The starting design was a nanobody set against translation initiation factor 6 from a Thermoplasmata archaeon.

Target sequence: MPVGRALFGGSPYLGVHLRATDSAAILPPSTPAALQHEVERLLGVRAHRTTVCDSELVGPLLAMNSNGAVVGDTIDVVERAVLERIVPVVVIRARQNALGNNLLANDHGALAHPELSDVAIGKIAEALGVPVHRGTLGGLGTVGMAGLATNRGVVVHPKATEHEVAFAGEVLGVPVHRSTANFGVPVVGACAIANSRAFITGRPTTPVEISHLQEGLAIFD

Starting nanobody: EVQLVESGGGLVQPGGSLRLSCAASGRFFRALSLAWFRQAPGQEREFVAGIGTLGDSTLYADSVRGRFTNSRDNSKNTLYLQMNSLRAEDTAVYYCAAAYSLELGRLPSPSSLAYWGQGTLVTVSS

The two are predicted to dock like this:
């Protein structure tokens, strides 16, 4: 079954603590070994342990795809070295410095917070190797938490407009569906991690929400 | 590092057509916004046409609108400029230029583009 339910130290917000792609997972050092093994088993990737910008909130602080990673300017050399073993790392200086909150990316494209500058957009596009376009999901600029993207599908905030859904699909190059997770939480990127093989969502996620996530991420038995 | 190489320039009579190509090397062509500039003798480089990274409309200088068509083929890492109804004032060296994910909401200046080709000469003469 390519679906998991979990808690991170009692928290159902897996996307706040963890980040995953088709090639790797990034976990904070405090991650329990059992959760690391579940992530590696379900997502079919090797996990790597590090803080990002001296924080265990890896999800909000890291944006990453198979080509590269972008982080804020408070990243330290040890943290950067862990990430550099996986993909090239680019440091972004921006007022919106929580790059994982502010970018929703896969290997086809990325949505970006509307307030990121043209310079930041260009550096992000070079780092991730994909087109980067400003947009919102459900009116939120924090698209990395308002959505959950893989190379097979995207799930977005239930209040995303038809325009937001269409644009996200055009930029990310995959079908887009609306859903909640964790029993009605609309910021699905905060609730779960996913790649092309599987997803792991917070334990409160209902069977109906699981079904919507499976359809939206194209994850089937 | 992106490298750009133009081809397809030559001599053509007024009213004729040419198709320019710009082959890109390096990584992530799909992430590049692409443009054509030209420089006539004694003049500054001027914008001709641009194309974004998404299904965006192509941007054209007023002097070429309706006569030139810009397009890209991401499978071949190539930018094209189809030039029809050529006039003597179109005589110039044509340059391919690029920048990562530059929005083309207004005419880009040469300073907005990070990568440049060597140019290909187009001469329109009877």
């Amino acid at each position: 079954m390519p679906v998991g339910r979990a808690l991170f130290g009692g928290s159902p917000y897996l996307g706040v603590h963890l980040r995953a792609t088709d090639s790797a997972a990034i976990l904070p050092p405090s991650t329990p070994a059992a959760l690391q093994h579940e992530v590696e088993r379900l997502l079919g990737v090797r996990a790597h342990r590090t803080t990002v910008c001296d924080s265990e909130l890896v999800g909000p602080l890291l944006a990453m795809n198979s080509n590269g990673a972008v982080v804020g300017d408070t990243i330290d050399v040890v943290e950067r070295a862990v990430l550099e073993r996986i993909v090239p790392v680019v440091v972004i200086r921006a007022r919106q410095n929580a790059l994982g909150n502010n970018l929703l990316a896969n290997d086809h494209g990325a949505l970006a917070h509307p307030e990121l500058s043209d310079v930041a957009i260009g550096k992000i596009a070079e780092a991730l190797g994909v087109p980067v376009h400003r947009g919102t999901l459900g009116g939120l600029g924090t698209v990395g938490m308002a959505g959950l993207a893989t190379n097979r599908g995207v799930v977005v905030h239930p209040k995303a407009t038809e325009h937001e859904v269409a644009f996200a699909g055009e930029v990310l190059g995959v079908p887009v569906h609306r859903s909640t997770a964790n029993f009605g939480v609309p910021v699905v990127g905060a609730c779960a991690i996913a790649n092309s093989r599987a997803f792991i969502t917070g334990r409160p996620t209902t069977p109906v929400e699981i079904s919507h996530l499976q359809e939206g991420l194209a994850i089937f038995d | 590092e992106v490298q750009l190489v133009e081809s397809g320039g030559g001599l053509v009579q007024p009213g004729g057509s040419l198709r320019l190509s710009c082959a890109a090397s390096g990584r992530f062509f799909r992430a590049l916004s692409l443009a054509w500039f030209r420089q006539a003798p004694g003049q500054e480089r001027e914008f001709v046409a641009g194309i974004g990274t998404l299904g965006d409309s192509t941007l054209y200088a007023d002097s070429v609108r309706g006569r030139f068509t810009n397009s890209r083929d991401n499978s071949k890492n190539t930018l094209y400029l189809q030039m029809n109804s050529l006039r003597a004032e179109d005589t110039a060296v044509y340059y391919c230029a690029a920048a990562y994910s530059l929005e083309l909401g207004r005419l880009p200046s040469p300073s907005s583009l990070a990568y440049w080709g060597q140019g290909t000469l187009v001469t329109v003469s009877s």

Numbering runs sequentially along each chain, without an antibody numbering scheme. All structures and outcomes here came from computation, not from experiment.

In CDR1, F28 rested on target N67 and G129, R30 lay against target H108 and hydrogen-bonded to its backbone, and A31 met target V130 and P131. In CDR2, T53 touched target P131 and hydrogen-bonded to H133, while L54 nestled among target H133, F167, E170 and V171. In CDR3, Y100 covered G122, A125 and E126 on a target helix, S101 hydrogen-bonded to the backbone of target V132, and E103 formed a salt bridge with target R134. Each round mutated the best design so far, called the parent.

## Round 1: F28L and Y100H

The F28L/Y100H variant's affinity probably sank far below the parent's. No reliable pose emerged, so the new contacts were unknown. Shrinking both aromatics may have removed support from the target's loops and helix at once, but neither mutation could be singled out.

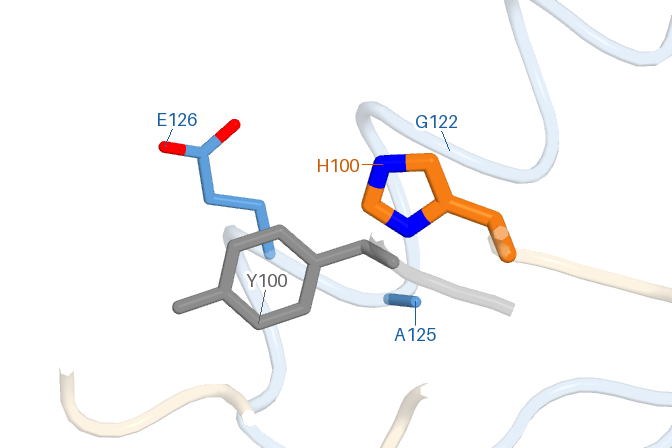
Y100H beside target G122, A125 and E126, with the old side chain gray, the new one orange and target residues blue. Dashes in these pictures mark polar contacts in a single prediction; some don't hold up in repeat predictions, and the text doesn't count them.

## Round 2: R30H and Y100R

Per the model, R30H with Y100R probably lowered affinity sharply. Again the nanobody could not be placed with confidence. Histidine may have been too short to reach the backbone of target H108, and flexible arginine may have covered the helix less well than tyrosine's ring.

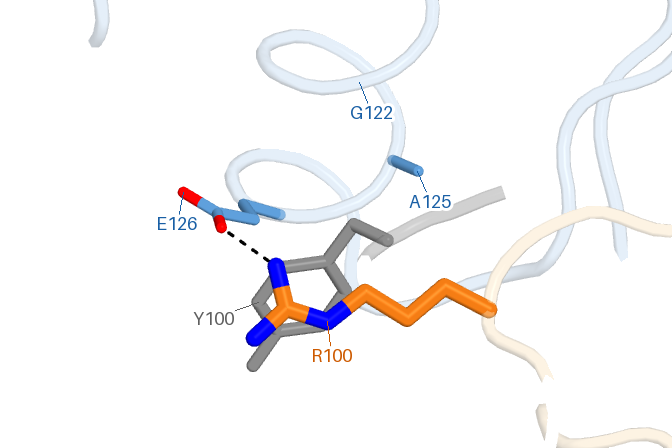
Y100R with target G122, A125 and E126.

## Round 3: S33T and L102A

S33T with L102A, against the parent, was predicted to bind far more strongly. Neither position, in CDR1 and CDR3 respectively, touched the target consistently before or after. However, binder R106 gained a salt bridge to target D118, so the pair may have helped indirectly by letting CDR3 settle differently. This became the parent.

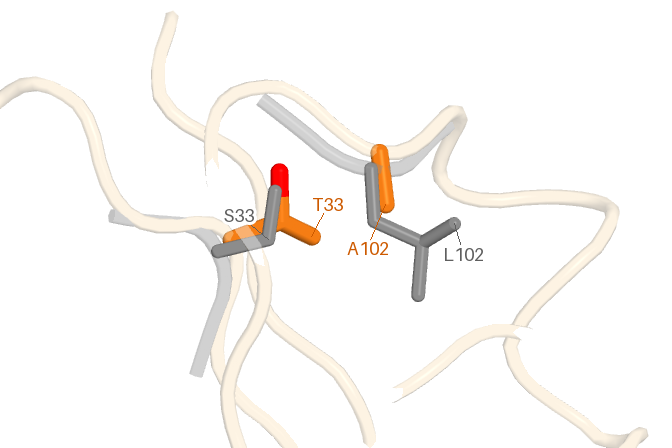
L102A and S33T, with no target residue close enough to draw.

## Round 4: Y100P

When Y100P was applied, binding was expected to weaken. Proline kept contact with target G122 and E126 but lost A125, and a new hydrogen bond from binder Y115 to target E126 evidently did not compensate. Proline's small ring probably covered too little of the helix. The parent stayed.

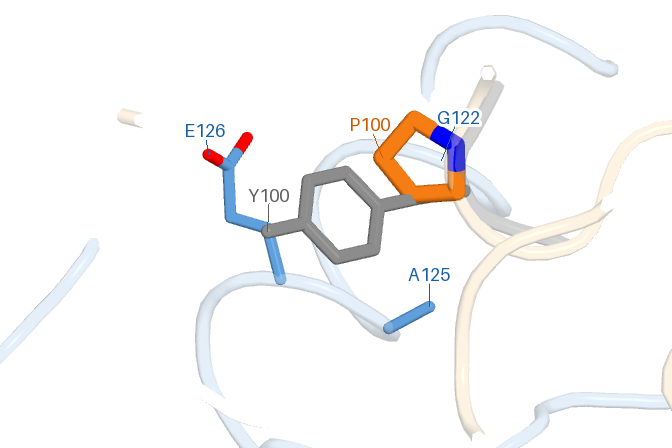
Y100P against target G122, A125 and E126.

## Round 5: G55R and G105S

The G55R/G105S variant's affinity probably rose above the parent's. In CDR2, glycine had only grazed target E170, whereas arginine lay against it, bringing positive charge to an acidic neighbour. Position 105 in CDR3 made no lasting contact either way. Arginine was the likelier contributor, though never tested alone. Both mutations were carried forward.

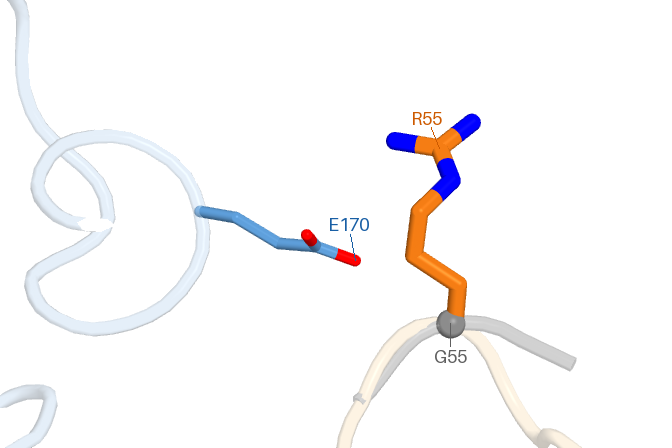
G55R next to target E170.

## Round 6: Y100K and Y115N

According to the model, Y100K with Y115N probably cut affinity severely. Y100 had covered the helix and Y115 had brushed target E126; with both rings gone, no dependable pose remained. Lysine might seem suited to that glutamate, but charge apparently could not make up for what the pair removed.

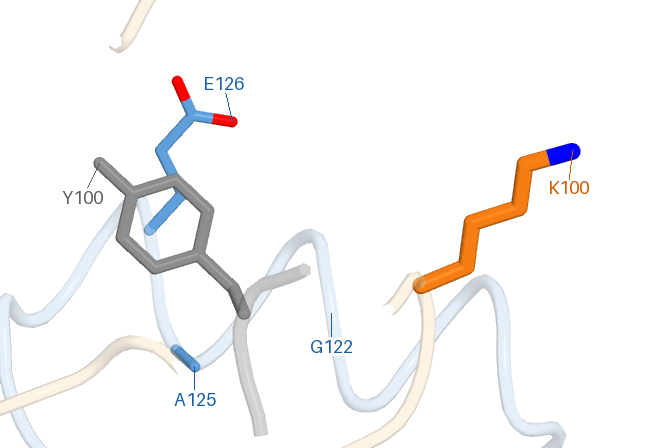
Y100K with target G122, A125 and E126, the variant laid onto the earlier design's pose.

## Round 7: F28V

F28V versus the parent came out far weaker in the prediction. Valine still touched target G129 but no longer reached N67. This lone mutation suggested that greasiness was not enough here: spanning both target loop residues seemed to require phenylalanine's length and flat face.

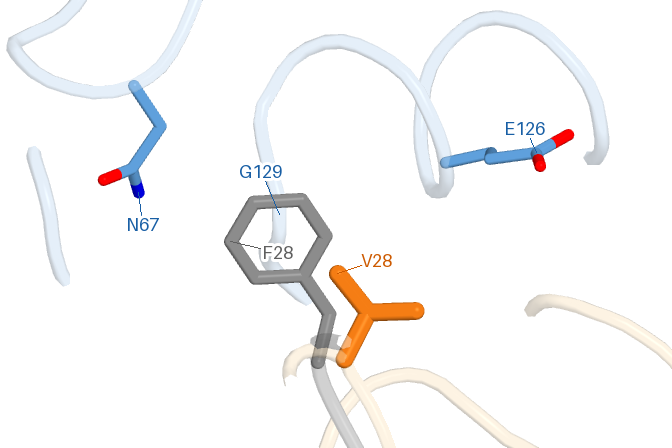
F28V with target N67, E126 and G129.

## Round 8: F28I and R30I

With F28I and R30I in place, binding was expected to weaken greatly. I28 lost target N67 and scarcely met G129. I30 gave up target H108 and only skimmed G129 and P131. Isoleucine's side chain cannot donate arginine's hydrogen bond, and CDR1 seemed to lose much of its hold.

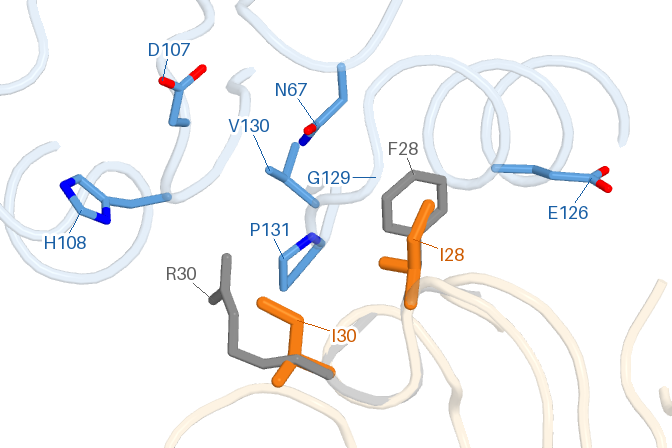
R30I and F28I near target N67, H108, G129 and P131.

## Round 9: D56G and A114S

The D56G/A114S variant's affinity probably stayed about level with the parent's. Neither position 56 in CDR2 nor 114 in CDR3 engaged the target steadily in either design, which fitted the indifference. The mutations were not kept.

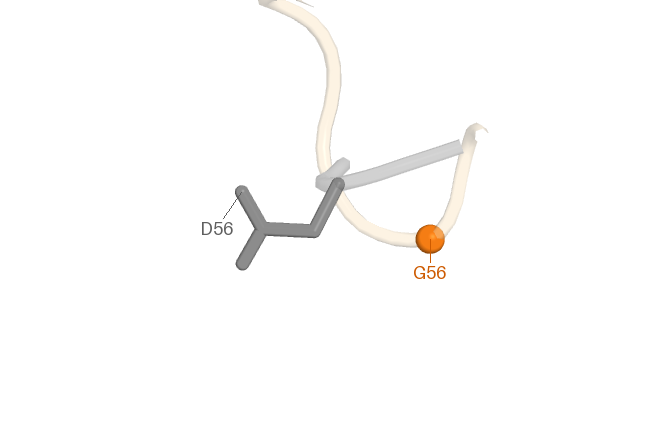
D56G, the old binder laid onto the new pose, with no target residue close enough to draw.

## Round 10: Y100W

In the model, Y100W probably boosted affinity. Tryptophan gave up target A125 but stayed on G122 and E126, adding a hydrogen bond to E126. Glycine leaves a flat patch on a helix, and the broad indole probably suited it while offering an NH donor to the glutamate. This became the parent.

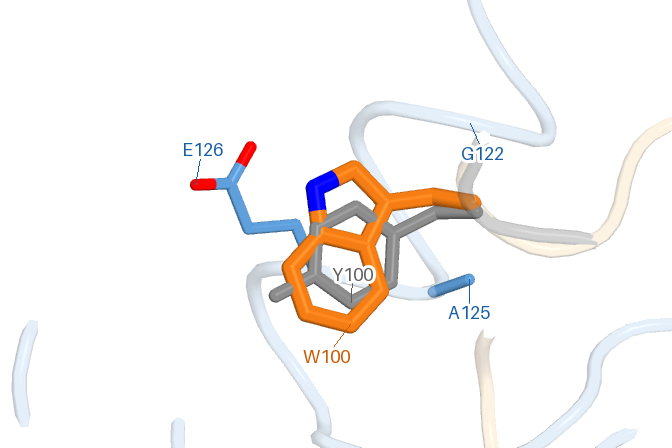
Y100W against target G122, A125 and E126.

## Round 11: S112D

S112D and the parent were predicted to be roughly equivalent. This CDR3 position had no stable target contact as serine or aspartate, so the added charge presumably found nothing there to attract or repel. The parent was retained.

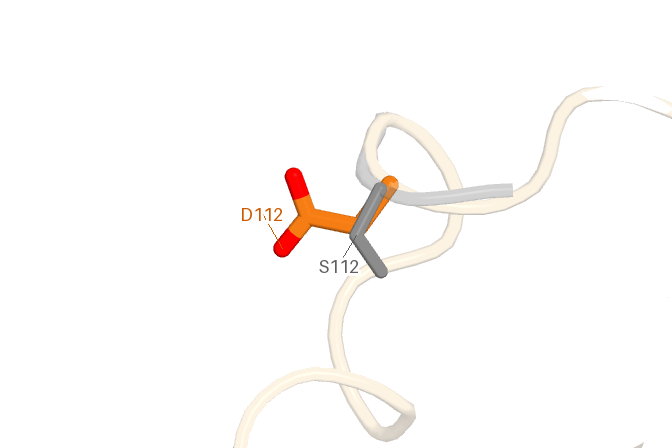
S112D, with no target residue near enough to draw.

## Round 12: W100Y and E103S

Once W100Y and E103S were introduced, binding was expected to weaken. Tyrosine regained target A125 but lost the hydrogen bond to E126, and serine abandoned the salt bridge with target R134. Because undoing the tryptophan could itself explain a decline, the salt bridge's worth remained uncertain.

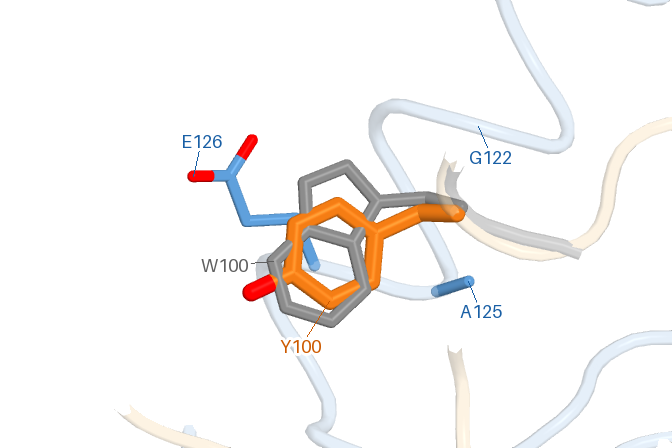
W100Y with target G122, A125 and E126.

## Round 13: S101V

The S101V variant's affinity probably fell far below the parent's. Serine had by now both nestled against target V132 and hydrogen-bonded to its backbone; valine did neither and touched target D118 instead. Binder W100 picked up target A125, and binder A102 met target H133, yet these contacts apparently could not replace a small polar group at the strand's edge.

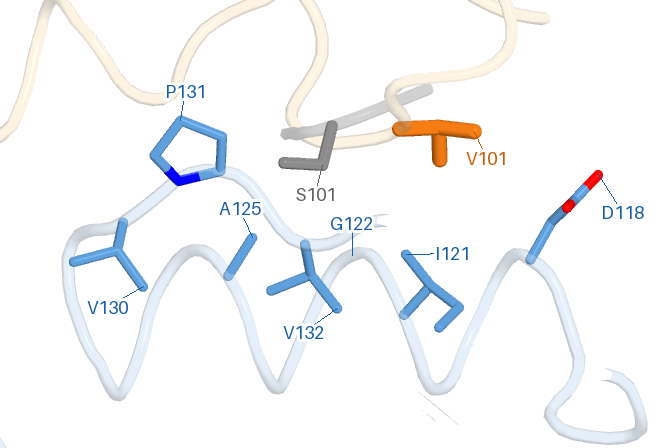
S101V among target D118, I121, A125 and V132.

## Round 14: A31F and S101W

By the model's estimate, A31F with S101W lowered affinity drastically. No trustworthy pose was found. Both original residues were small and sat close against the target, A31 at V130 and P131 and S101 at V132, so large rings probably had no room.

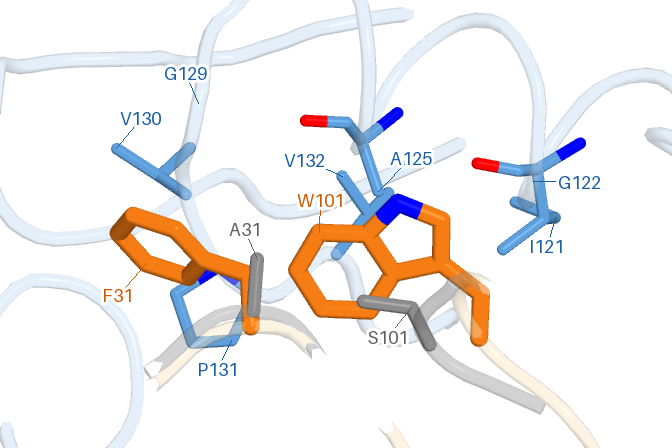
S101W and A31F near target I121, V130, P131 and V132, the variant laid onto the earlier design's pose.

## Round 15: A31W

A31W, compared with the parent, was computed to be far weaker. This mutation alone left the complex without a convincing pose. Alanine's methyl had fitted against target V130 and P131, and an indole there probably crowded the target's loop.

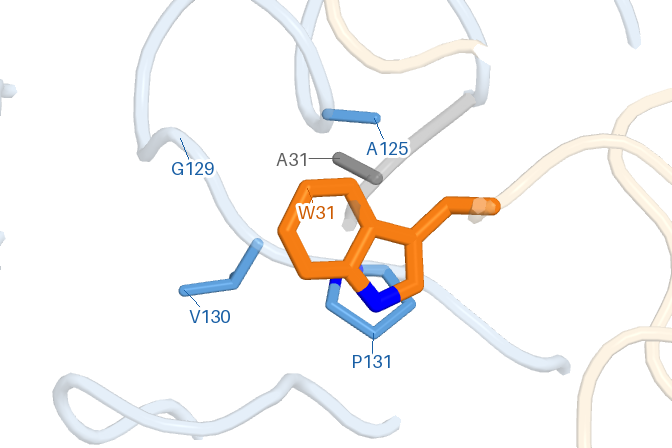
A31W with target A125, G129, V130 and P131.

## Round 16: W100Y and R106G

When W100Y and R106G were applied, binding was expected to weaken. Tyrosine again traded the hydrogen bond with target E126 for contact with A125. Glycine lost the salt bridge to target D118, and binder S101 stopped packing against target V132. These losses came together, so their shares were unclear. The parent stood.

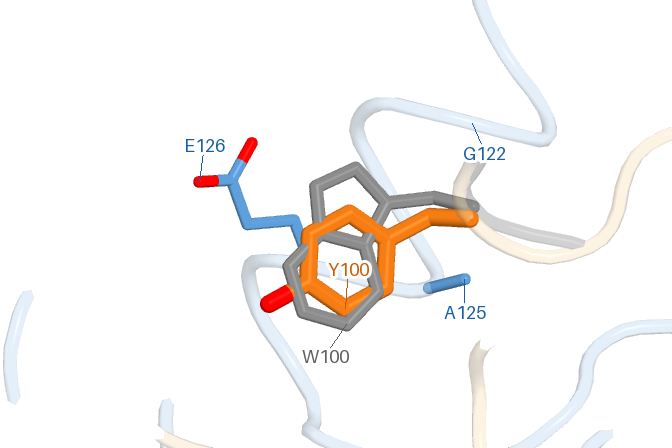
W100Y beside target G122, A125 and E126.

## The final design and what the target wanted

The best design came from round 10, carrying S33T, G55R, Y100W, L102A and G105S.

Final nanobody: EVQLVESGGGLVQPGGSLRLSCAASGRFFRALTLAWFRQAPGQEREFVAGIGTLRDSTLYADSVRGRFTNSRDNSKNTLYLQMNSLRAEDTAVYYCAAAWSAELSRLPSPSSLAYWGQGTLVTVSS

It was predicted to bind far better than the start, with a confidently modelled interface in which R55 also formed a salt bridge with target E170.

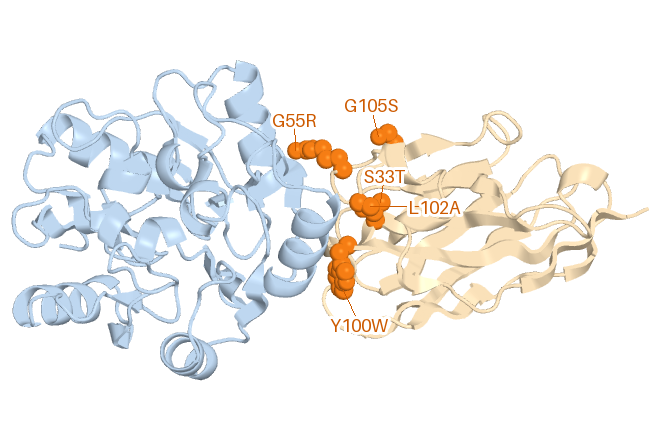
The whole final complex, target pale blue and binder pale orange, with side chains that differ from the start as orange spheres.

The predictions favored a large aromatic at binder position 100, ideally tryptophan, over target G122 and E126, and phenylalanine at 28 to span target N67 and G129. They favored small residues where the fit was close: alanine at 31 against target V130 and P131, and serine at 101 for the backbone of target V132.

Around these, the favored design paired binder R30 with the backbone of target H108, and binder R55, E103 and R106 with the opposite charges of target E170, R134 and D118, though none was tested alone. Binder T53 and L54 also carried contacts but were never varied. Moves to avoid, by these predictions, were shrinking the aromatics at 28 or 100, adding bulk at 31, and making 101 larger and hydrophobic.